# Reading a Binder Interface, One Replacement at a Time

The target is a RelE/ParE family toxin from Parasutterella, the toxin half of a bacterial toxin-antitoxin pair; the chain shown may be one domain of it.

Target sequence: MDKVKTSLIEAEKGSQLFEIEFANQKALDELVMLPTAIRAKCFYLLERMKVDGPNLGEPFTKKIAGTGSLFEIRAKALEGIGRCIYCVCVQKRIVILHSFVKKTQKTPAKNLEIALKRYKEFINDNY

The binder is a 64-residue miniprotein.

Starting design: SKEEKRKRIKELRQKIEDLRVLVKQERERAKPSEEEELKYLEKLYELVEKYYNKKIKELEEELQ

This is the structural model for those sequences.
């Protein structure tokens, strides 16, 4: 009973607003391998996006200039600051592309390149 | 190849088992101050398991 009711509530919420996906296995592994509190904070913010929409705004998310569709979560927690690059795709899909722990204030170009490559691969495989 | 797909299914099932062990350990070690954090970790792990099960199902369909 409770599992069915919980599943229906989650399905209605996701199908009405946004759903969260992983672009591929590597994107999944990266998020799961983040330090525990950063990982939890990242997913808290992603869960907020299902209801509040995919651009929560600073200080939580930031649109990445020049990309059109890529955004970055800024997850501050006890262990430091995590970053999670995601895209917003058609049919209200939030696709997790690349996660890492921030070592400097700016996102290194390498991380953006990884996310862009996974974005292009995801679009080619799904569209 | 069919053998590569069977190997991948086995790997994905192992990942699910490893995840379940992790979740159990996190629940056993959680302090009261960590309940909110654990809530979102468990939601993440449900999504991860869903991803693995989807991939297994796709591979099983390709083997038929």
């Amino acid at each position: 009973m409770d599992k069915v009711k919980t599943s229906l509530i989650e399905a209605e919420k996701g199908s009405q607003l946004f759903e969260i996906e992983f672009a591929n296995q590597k994107a999944l592994d990266e998020l799961v391998m983040l330090p525990t509190a950063i990982r939890a904070k990242c997913f808290y913010l992603l869960e907020r996006m299902k209801v509040d929409g995919p651009n929560l705004g600073e200080p939580f998310t930031k649109k990445i200039a020049g990309t059109g569709s890529l955004f970055e979560i800024r997850a501050k927690a006890l262990e430091g600051i995590g970053r999670c690059i995601y895209c917003v795709c058609v049919q209200k899909r939030i696709v997790i592309l690349h996660s890492f722990v921030k070592k400097t204030q700016k996102t290194p170009a390498k991380n953006l390149e990884i996310a862009l490559k996974r974005y292009k691969e995801f679009i080619n495989d799904n569209y | 190849s069919k053998e590569e797909k069977r190997k991948r299914i086995k790997e994905l099932r192992q990942k699910i088992e490893d995840l379940r062990v992790l979740v159990k350990q996190e629940r056993e070690r959680a302090k009261p101050s960590e309940e909110e954090e654990l809530k979102y970790l468990e939601k993440l792990y449900e999504l991860v398991e869903k991803y693995y099960n989807k991939k297994i199902k796709e591979l099983e369909e390709e083997l038929q």

The starting design lays two helices against the target, and the second makes most of the contacts. There, the binder's Leu44, Leu47, Val48 and Tyr51 cover a greasy patch formed by the target's Ile20, Phe22, Leu28, Leu31 and Phe43. Nearby, the binder's Glu37, Tyr40 and Leu41 lie along the target's Ala37, Arg39, Ala40, Tyr44 and Glu47. The first helix adds polar contacts: the binder's Arg8 hydrogen-bonds to the target's Gln25, and its Glu26 forms a salt bridge with the target's Arg39.

Structures and outcomes alike are computed, not measured: each effect comes from comparing how a structure prediction model rates the interfaces. Whether any of these designs really binds is unknown.

## Leu47 to Lys and Tyr51 to Lys

Binder Leu47 touches the target's Ile20, Phe22 and Phe43. Binder Tyr51 covers the target's Phe22, Asn24, Gln25 and Leu28, and its side chain hydrogen-bonds to the backbone of Gln25. Is binding predicted to be better after both become lysine, or not?

Not. It is predicted to be far worse, and the starting design remains the best design so far. The model finds no dependable placement for the altered binder, so its new contacts can't be read. Probably two positive charges sit badly against such a greasy surface, though the trial can't divide the blame.

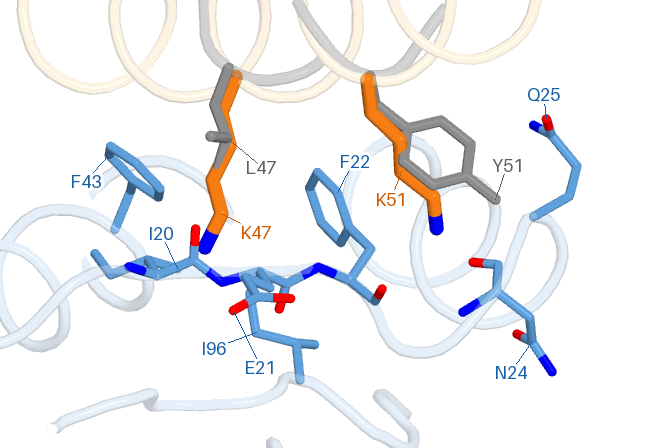
Tyr51 to Lys and Leu47 to Lys, laid onto the earlier design's pose, with the old side chains gray, the new ones orange and target residues including Ile20, Phe22, Gln25 and Phe43 blue. Only one of the repeated predictions is pictured each time, with dashes for its possible hydrogen bonds; the text counts only contacts that most of the models share.

## Leu12 to His

Binder Leu12, on the first helix, only grazes the target's Gln25. Choose one label for its replacement by histidine: beneficial, detrimental or neutral.

Neutral, by prediction, and the replacement is not kept. His12 grazes Gln25 just as lightly, while binder Tyr52 now rests against that same glutamine. A side chain at the margin probably has little to lose.

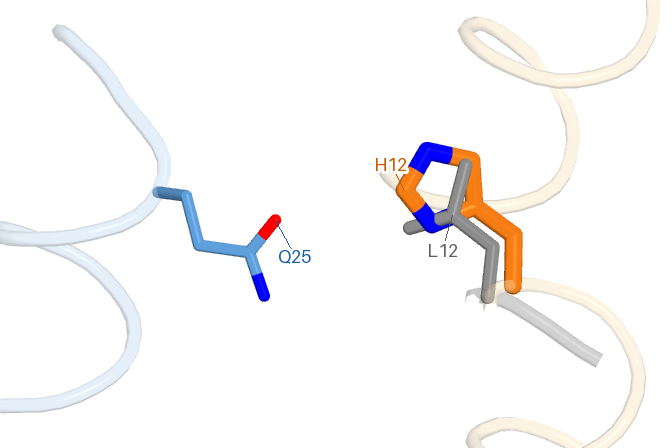
Leu12 to His, with the target's Gln25.

## Glu37 to Asp and Tyr40 to Phe

Binder Glu37 lies against the target's Ala37 and Ala40; binder Tyr40 lies against the target's Tyr44 and Glu47. Does shortening the first and removing the hydroxyl of the second make this a better binder?

No, the prediction is about the same, and neither replacement is carried forward. Asp37 keeps only Ala40, Phe40 keeps both of its neighbors, and binder Lys43 gains a salt bridge with the target's Glu12. The ring at position 40 probably matters more than its hydroxyl, although a paired trial could hide small opposing effects.

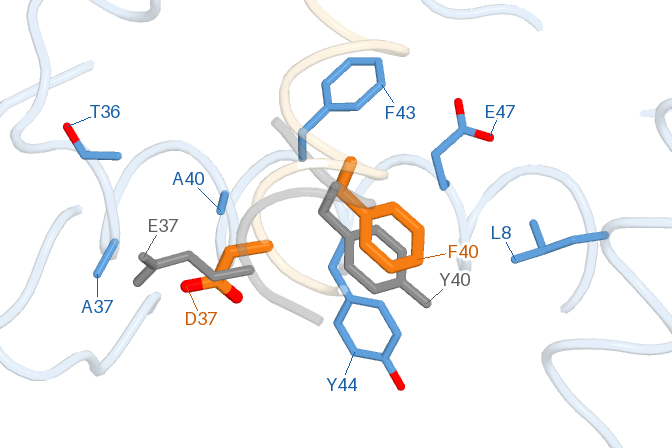
Tyr40 to Phe and Glu37 to Asp, with target residues including Ala37, Ala40, Tyr44 and Glu47.

## Glu37 to Tyr and Leu44 to Tyr

Binder Glu37 again starts against the target's Ala37 and Ala40. Binder Leu44 sits among the target's Leu31, Arg39 and Phe43. Say whether putting tyrosine at both positions hurts or helps predicted binding.

It hurts, and by a large margin, so both are dropped. No trustworthy pose emerges, and there are no new contacts to compare. Two bulky rings may be more than this closely packed stretch can take, but which one does the harm remains open.

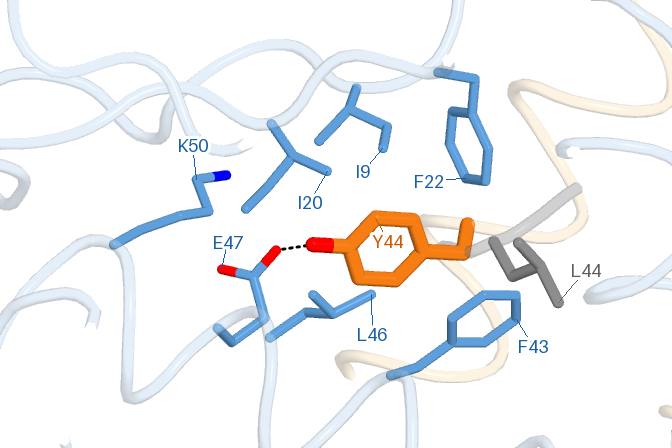
Leu44 to Tyr, with target residues including Ile20, Phe22, Phe43 and Glu47.

## Val48 to Ala

Binder Val48 touches the target's Phe22 and Leu28. Is binding predicted to be better after this trim to alanine, or not?

Better, yes, and Ala48 is carried forward in the new best design so far. Ala48 keeps Leu28 but gives up Phe22. Around it, binder Leu41 reaches the target's Thr36, Leu44 reaches Val32, and Tyr52 exchanges its hydrogen bond to Gln25 for packing against it. The smaller side chain may let its neighbors settle closer.

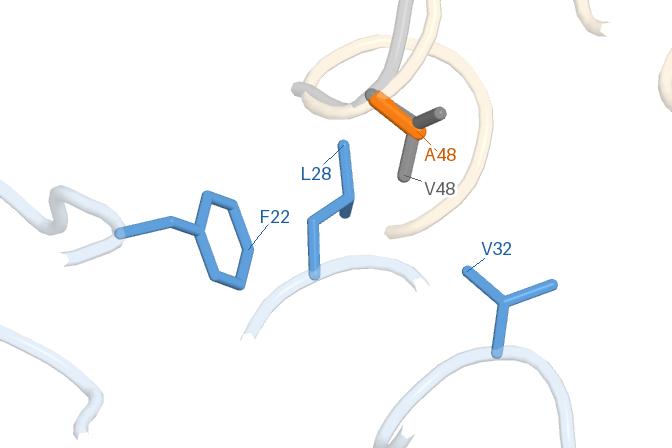
Val48 to Ala, with the target's Phe22, Leu28 and Val32.

## Leu41 to Ile

Binder Leu41 now touches the target's Thr36, Arg39 and Ala40. Choose one label for the change to isoleucine, which is equally greasy but differently branched: beneficial, detrimental or neutral.

Detrimental, by prediction, so leucine stays. Ile41 holds only Ala40. Binder Tyr40 gains the target's Phe43, but binder Tyr45 no longer packs against Arg39. Since the two side chains match in size and greasiness, shape is the likely difference.

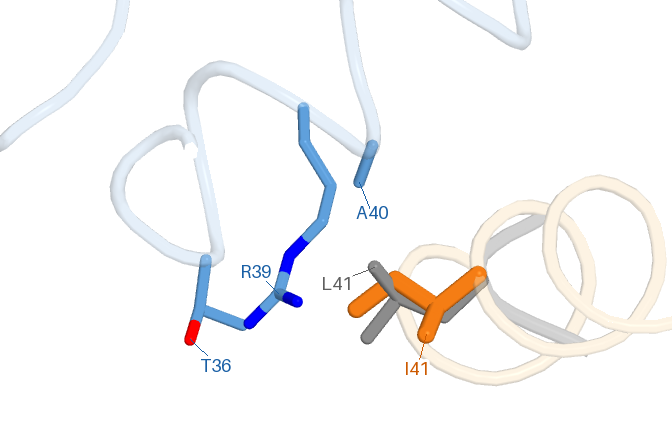
Leu41 to Ile, with the target's Thr36, Arg39 and Ala40.

## Lys15 to Arg and Leu44 to Glu

Binder Lys15, on the first helix, packs against the target's Gln25 and forms a salt bridge with its Asp29. Binder Leu44 touches the target's Leu31, Val32, Arg39 and Phe43. Does changing them to arginine and glutamate make this a better binder?

No, a far worse one, by prediction, and neither change is kept. The model offers no reliable pose. Arginine preserves the positive charge at position 15, whereas glutamate puts a negative charge among mostly greasy neighbors. That makes Glu44 the likelier culprit, though the trial doesn't separate the two.

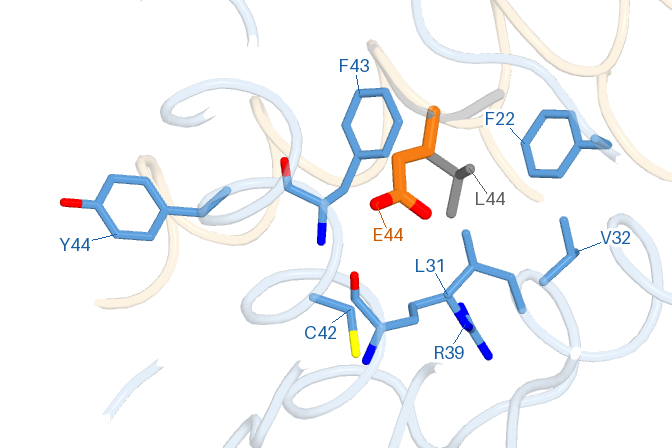
Leu44 to Glu, laid onto the earlier design's pose, with target residues including Leu31, Val32, Arg39 and Phe43.

## Tyr40 to Asp

Binder Tyr40 lies against the target's Tyr44 and Glu47. Say whether aspartate here hurts or helps predicted binding.

It hurts badly, and tyrosine stays. With this single replacement the model loses confidence in the pose altogether. Aspartate has no ring to set against Tyr44, and it brings a negative charge toward Glu47, which is negative too; either could explain the drop.

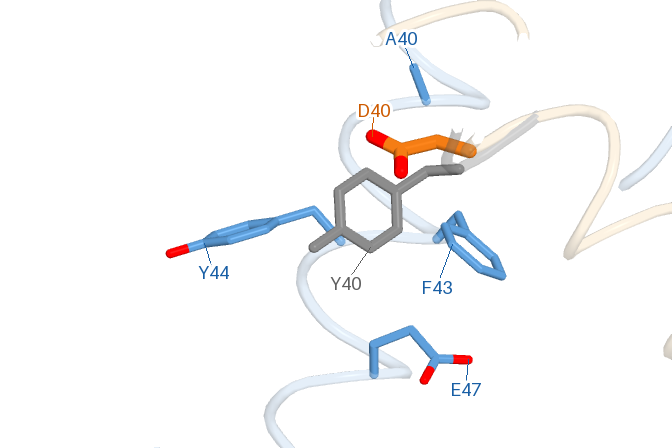
Tyr40 to Asp, with the target's Ala40, Phe43, Tyr44 and Glu47.

## Glu37 to Lys and Leu44 to Val

Binder Glu37 touches the target's Ala37 and Ala40, and binder Leu44 its Leu31, Val32, Arg39 and Phe43. Is binding predicted to be better after a charge reversal at 37 and a slight trim at 44, or not?

Not. It is predicted to be far worse, and both are set aside. Again no pose can be relied on. Valine is shorter than leucine and may fill the greasy pocket less well, but the reversed charge at 37 could matter just as much.

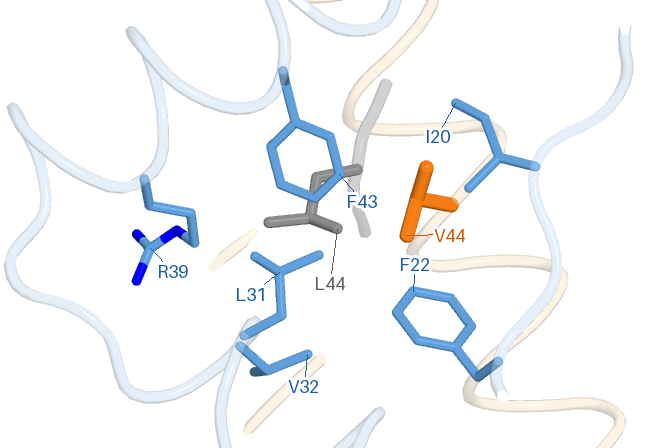
Leu44 to Val, with target residues including Leu31, Val32, Arg39 and Phe43.

## Leu19 to Arg

Binder Leu19, on the first helix, makes only slight contact with the target's Val32. Choose one label for arginine here: beneficial, detrimental or neutral.

Strongly detrimental, by prediction, and leucine stays. Arg19 finds no lasting contact. Elsewhere the binder loses two salt bridges, Lys15 with the target's Asp29 and Glu26 with its Arg39, while Tyr40 gains Phe43 and Tyr52 regains a hydrogen bond to Gln25. The larger, charged side chain probably fits poorly here.

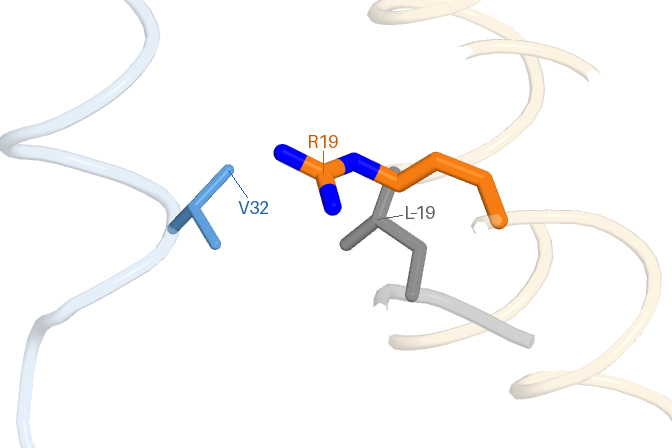
Leu19 to Arg, with the target's Val32.

## Glu35 to Lys and Tyr51 to Trp

Binder Glu35 has no steady contact with the target. Binder Tyr51 packs against the target's Phe22, Gln25 and Leu28, and its side chain hydrogen-bonds to the backbone of Gln25. Does changing them to lysine and tryptophan make this a better binder?

Yes, it is predicted to, and both are carried forward in the new best design so far. Lys35 still touches nothing steadily. Trp51 packs against Phe22, Asn24, Gln25 and Leu28, and its hydrogen bond now goes to the backbone of Phe22. Tryptophan's larger aromatic surface is a plausible reason, but the pair arrives together and the credit stays shared.

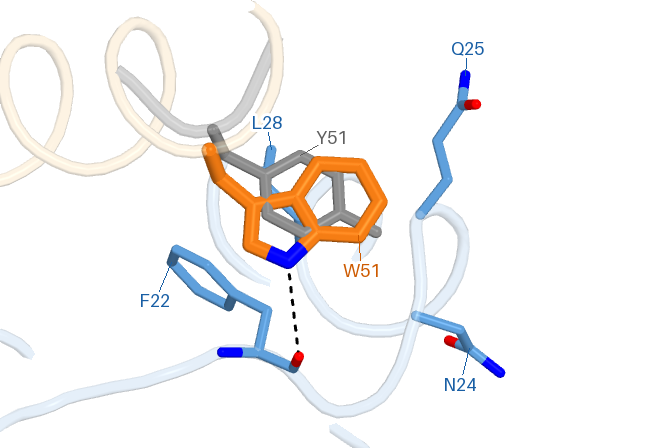
Tyr51 to Trp, with the target's Phe22, Asn24, Gln25 and Leu28.

## Lys15 to Tyr and Tyr40 to Leu

Binder Lys15 holds its salt bridge with the target's Asp29, and binder Tyr40 packs against the target's Tyr44 and Glu47. Say whether tyrosine at 15 and leucine at 40 hurt or help predicted binding.

They hurt, and neither is kept. Tyr15 packs against Gln25 instead of pairing with Asp29, and Leu40 keeps Tyr44 but not Glu47. Binder Glu37, Leu41 and Lys43 each lose a contact as well. A lost charge pair and a lost ring are both reasonable suspects.

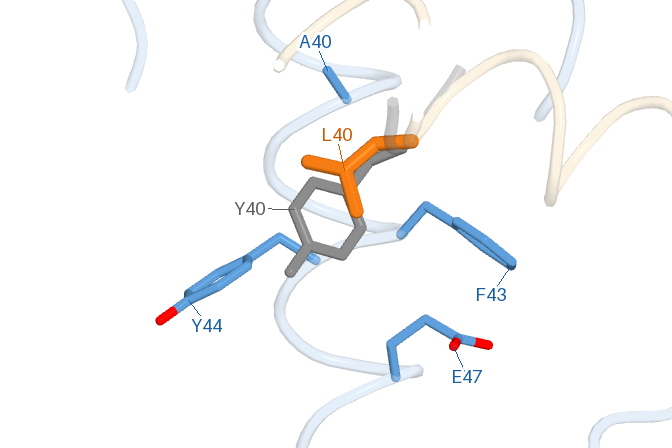
Tyr40 to Leu, with the target's Ala40, Phe43, Tyr44 and Glu47.

## Leu19 to Tyr

Binder Leu19 still only brushes the target's Val32. Is binding predicted to be better after tyrosine takes its place, or not?

Not. It is predicted to be far worse, and leucine stays. Yet Tyr19 packs against Val32 and hydrogen-bonds to the target's Asp29, and other contacts appear too, with only Lys43's packing on Glu47 lost. The contacts don't explain the result. Tyrosine, like arginine, is bulkier than leucine, so size may be the trouble.

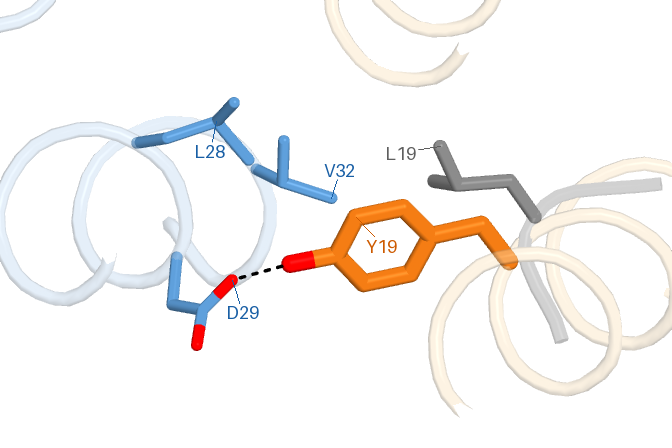
Leu19 to Tyr, with the target's Leu28, Asp29 and Val32.

## Arg29 to Gln

Binder Arg29, on the first helix, has no steady contact with the target. Choose one label for glutamine here: beneficial, detrimental or neutral.

Neutral, by prediction, and arginine stays. Gln29 makes no steady contact either, so losing the charge probably matters little at this distance.

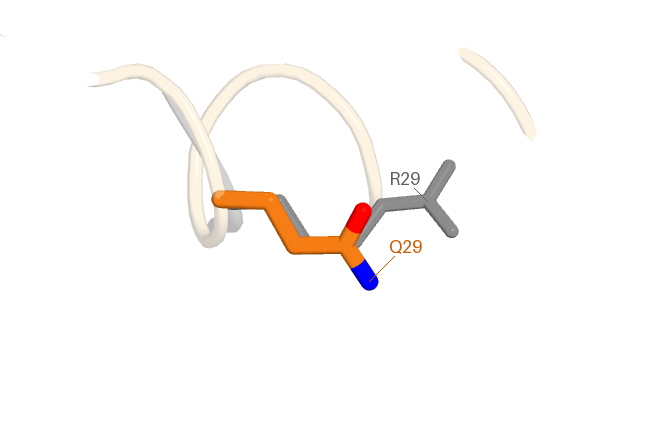
Arg29 to Gln, with no target residue close enough to be drawn.

## Leu41 to Lys and Tyr52 to Thr

Binder Leu41 touches the target's Thr36, Arg39 and Ala40. Binder Tyr52 packs against the target's Gln25 and Leu28 and hydrogen-bonds to its Asp29. Does changing them to lysine and threonine make this a better binder?

No, it is predicted to be about the same, and neither is carried forward. Lys41 keeps Arg39 and Ala40 and hydrogen-bonds to Thr36, while Thr52 merely grazes Leu28. Lysine's long chain probably preserves the reach that isoleucine lacks. Gains by binder Lys15, Tyr40 and Tyr45 may help offset what Tyr52 gives up.

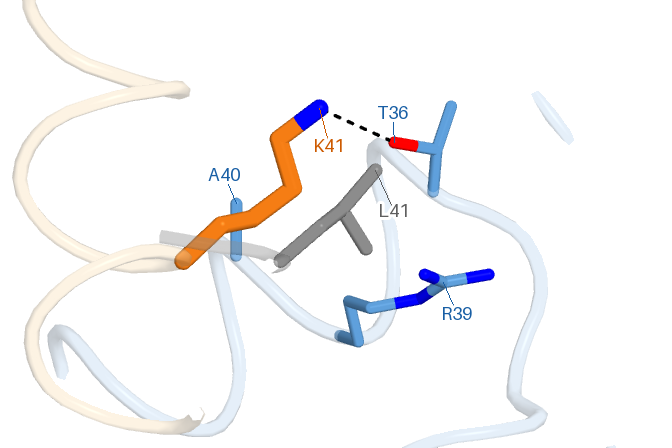
Leu41 to Lys, with the target's Thr36, Arg39 and Ala40.

## Leu44 to Phe

Binder Leu44 sits among the target's Leu31, Val32, Arg39 and Phe43. Say whether phenylalanine, greasy but larger, hurts or helps predicted binding.

It hurts, and leucine stays. Phe44 keeps all four neighbors and adds Phe22 and Leu28, while binder Leu41 loses Thr36 and Lys43 loses Glu47. More contact doesn't mean a better prediction here; the bigger ring may crowd its surroundings.

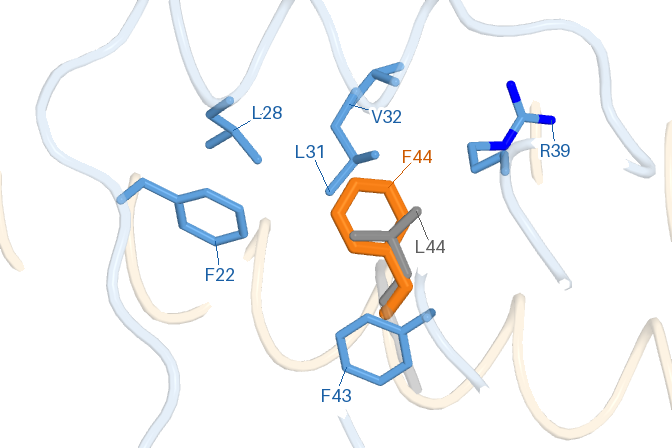
Leu44 to Phe, with target residues including Phe22, Leu28, Leu31, Val32 and Phe43.

## The best design overall

The best design overall carries Glu35 to Lys, Val48 to Ala and Tyr51 to Trp, and is predicted to bind far better than the starting design.

Final design: SKEEKRKRIKELRQKIEDLRVLVKQERERAKPSEKEELKYLEKLYELAEKWYNKKIKELEEELQ

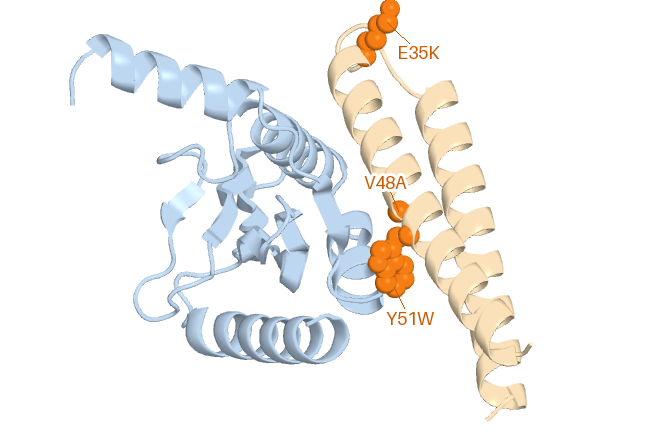
The whole final complex, with the target pale blue, the binder pale orange and the side chains that differ from the start shown as orange spheres.

## What this target wants from a binder

The predictions favor a greasy second helix fitted closely to the target's Ile20, Phe22, Leu28, Leu31, Val32 and Phe43. Position 44 seems to want leucine itself: phenylalanine alone is predicted to be worse, and tyrosine, glutamate and valine all appear in failing pairs. Position 48 favors small alanine. Position 51 favors a broad aromatic, with tryptophan the leading choice, though it was tried only alongside Lys35. Leucine at 47 looks well placed, but its one replacement, lysine, came with a second lysine at 51.

Along the target's Tyr44 and Glu47, position 40 favors an aromatic ring; phenylalanine appears tolerated, and aspartate is best avoided. Position 41 needs reach more than greasiness, since lysine seems tolerated where isoleucine is not. On the first helix, leucine at 19 is worth keeping despite its slight contact, as both larger replacements are predicted to do great harm.

Charge partners at the rim are sensible to keep: the binder's Lys15 with the target's Asp29, and its Glu26 with Arg39. The evidence is thin, because Lys15 changed only in company and Glu26 never did. Glu37 is similarly unsettled. Positions 12 and 29, at or beyond the edge, appear free to vary. Above all, the predictions warn against putting charge into the greasy center, and against judging a replacement by its number of contacts alone.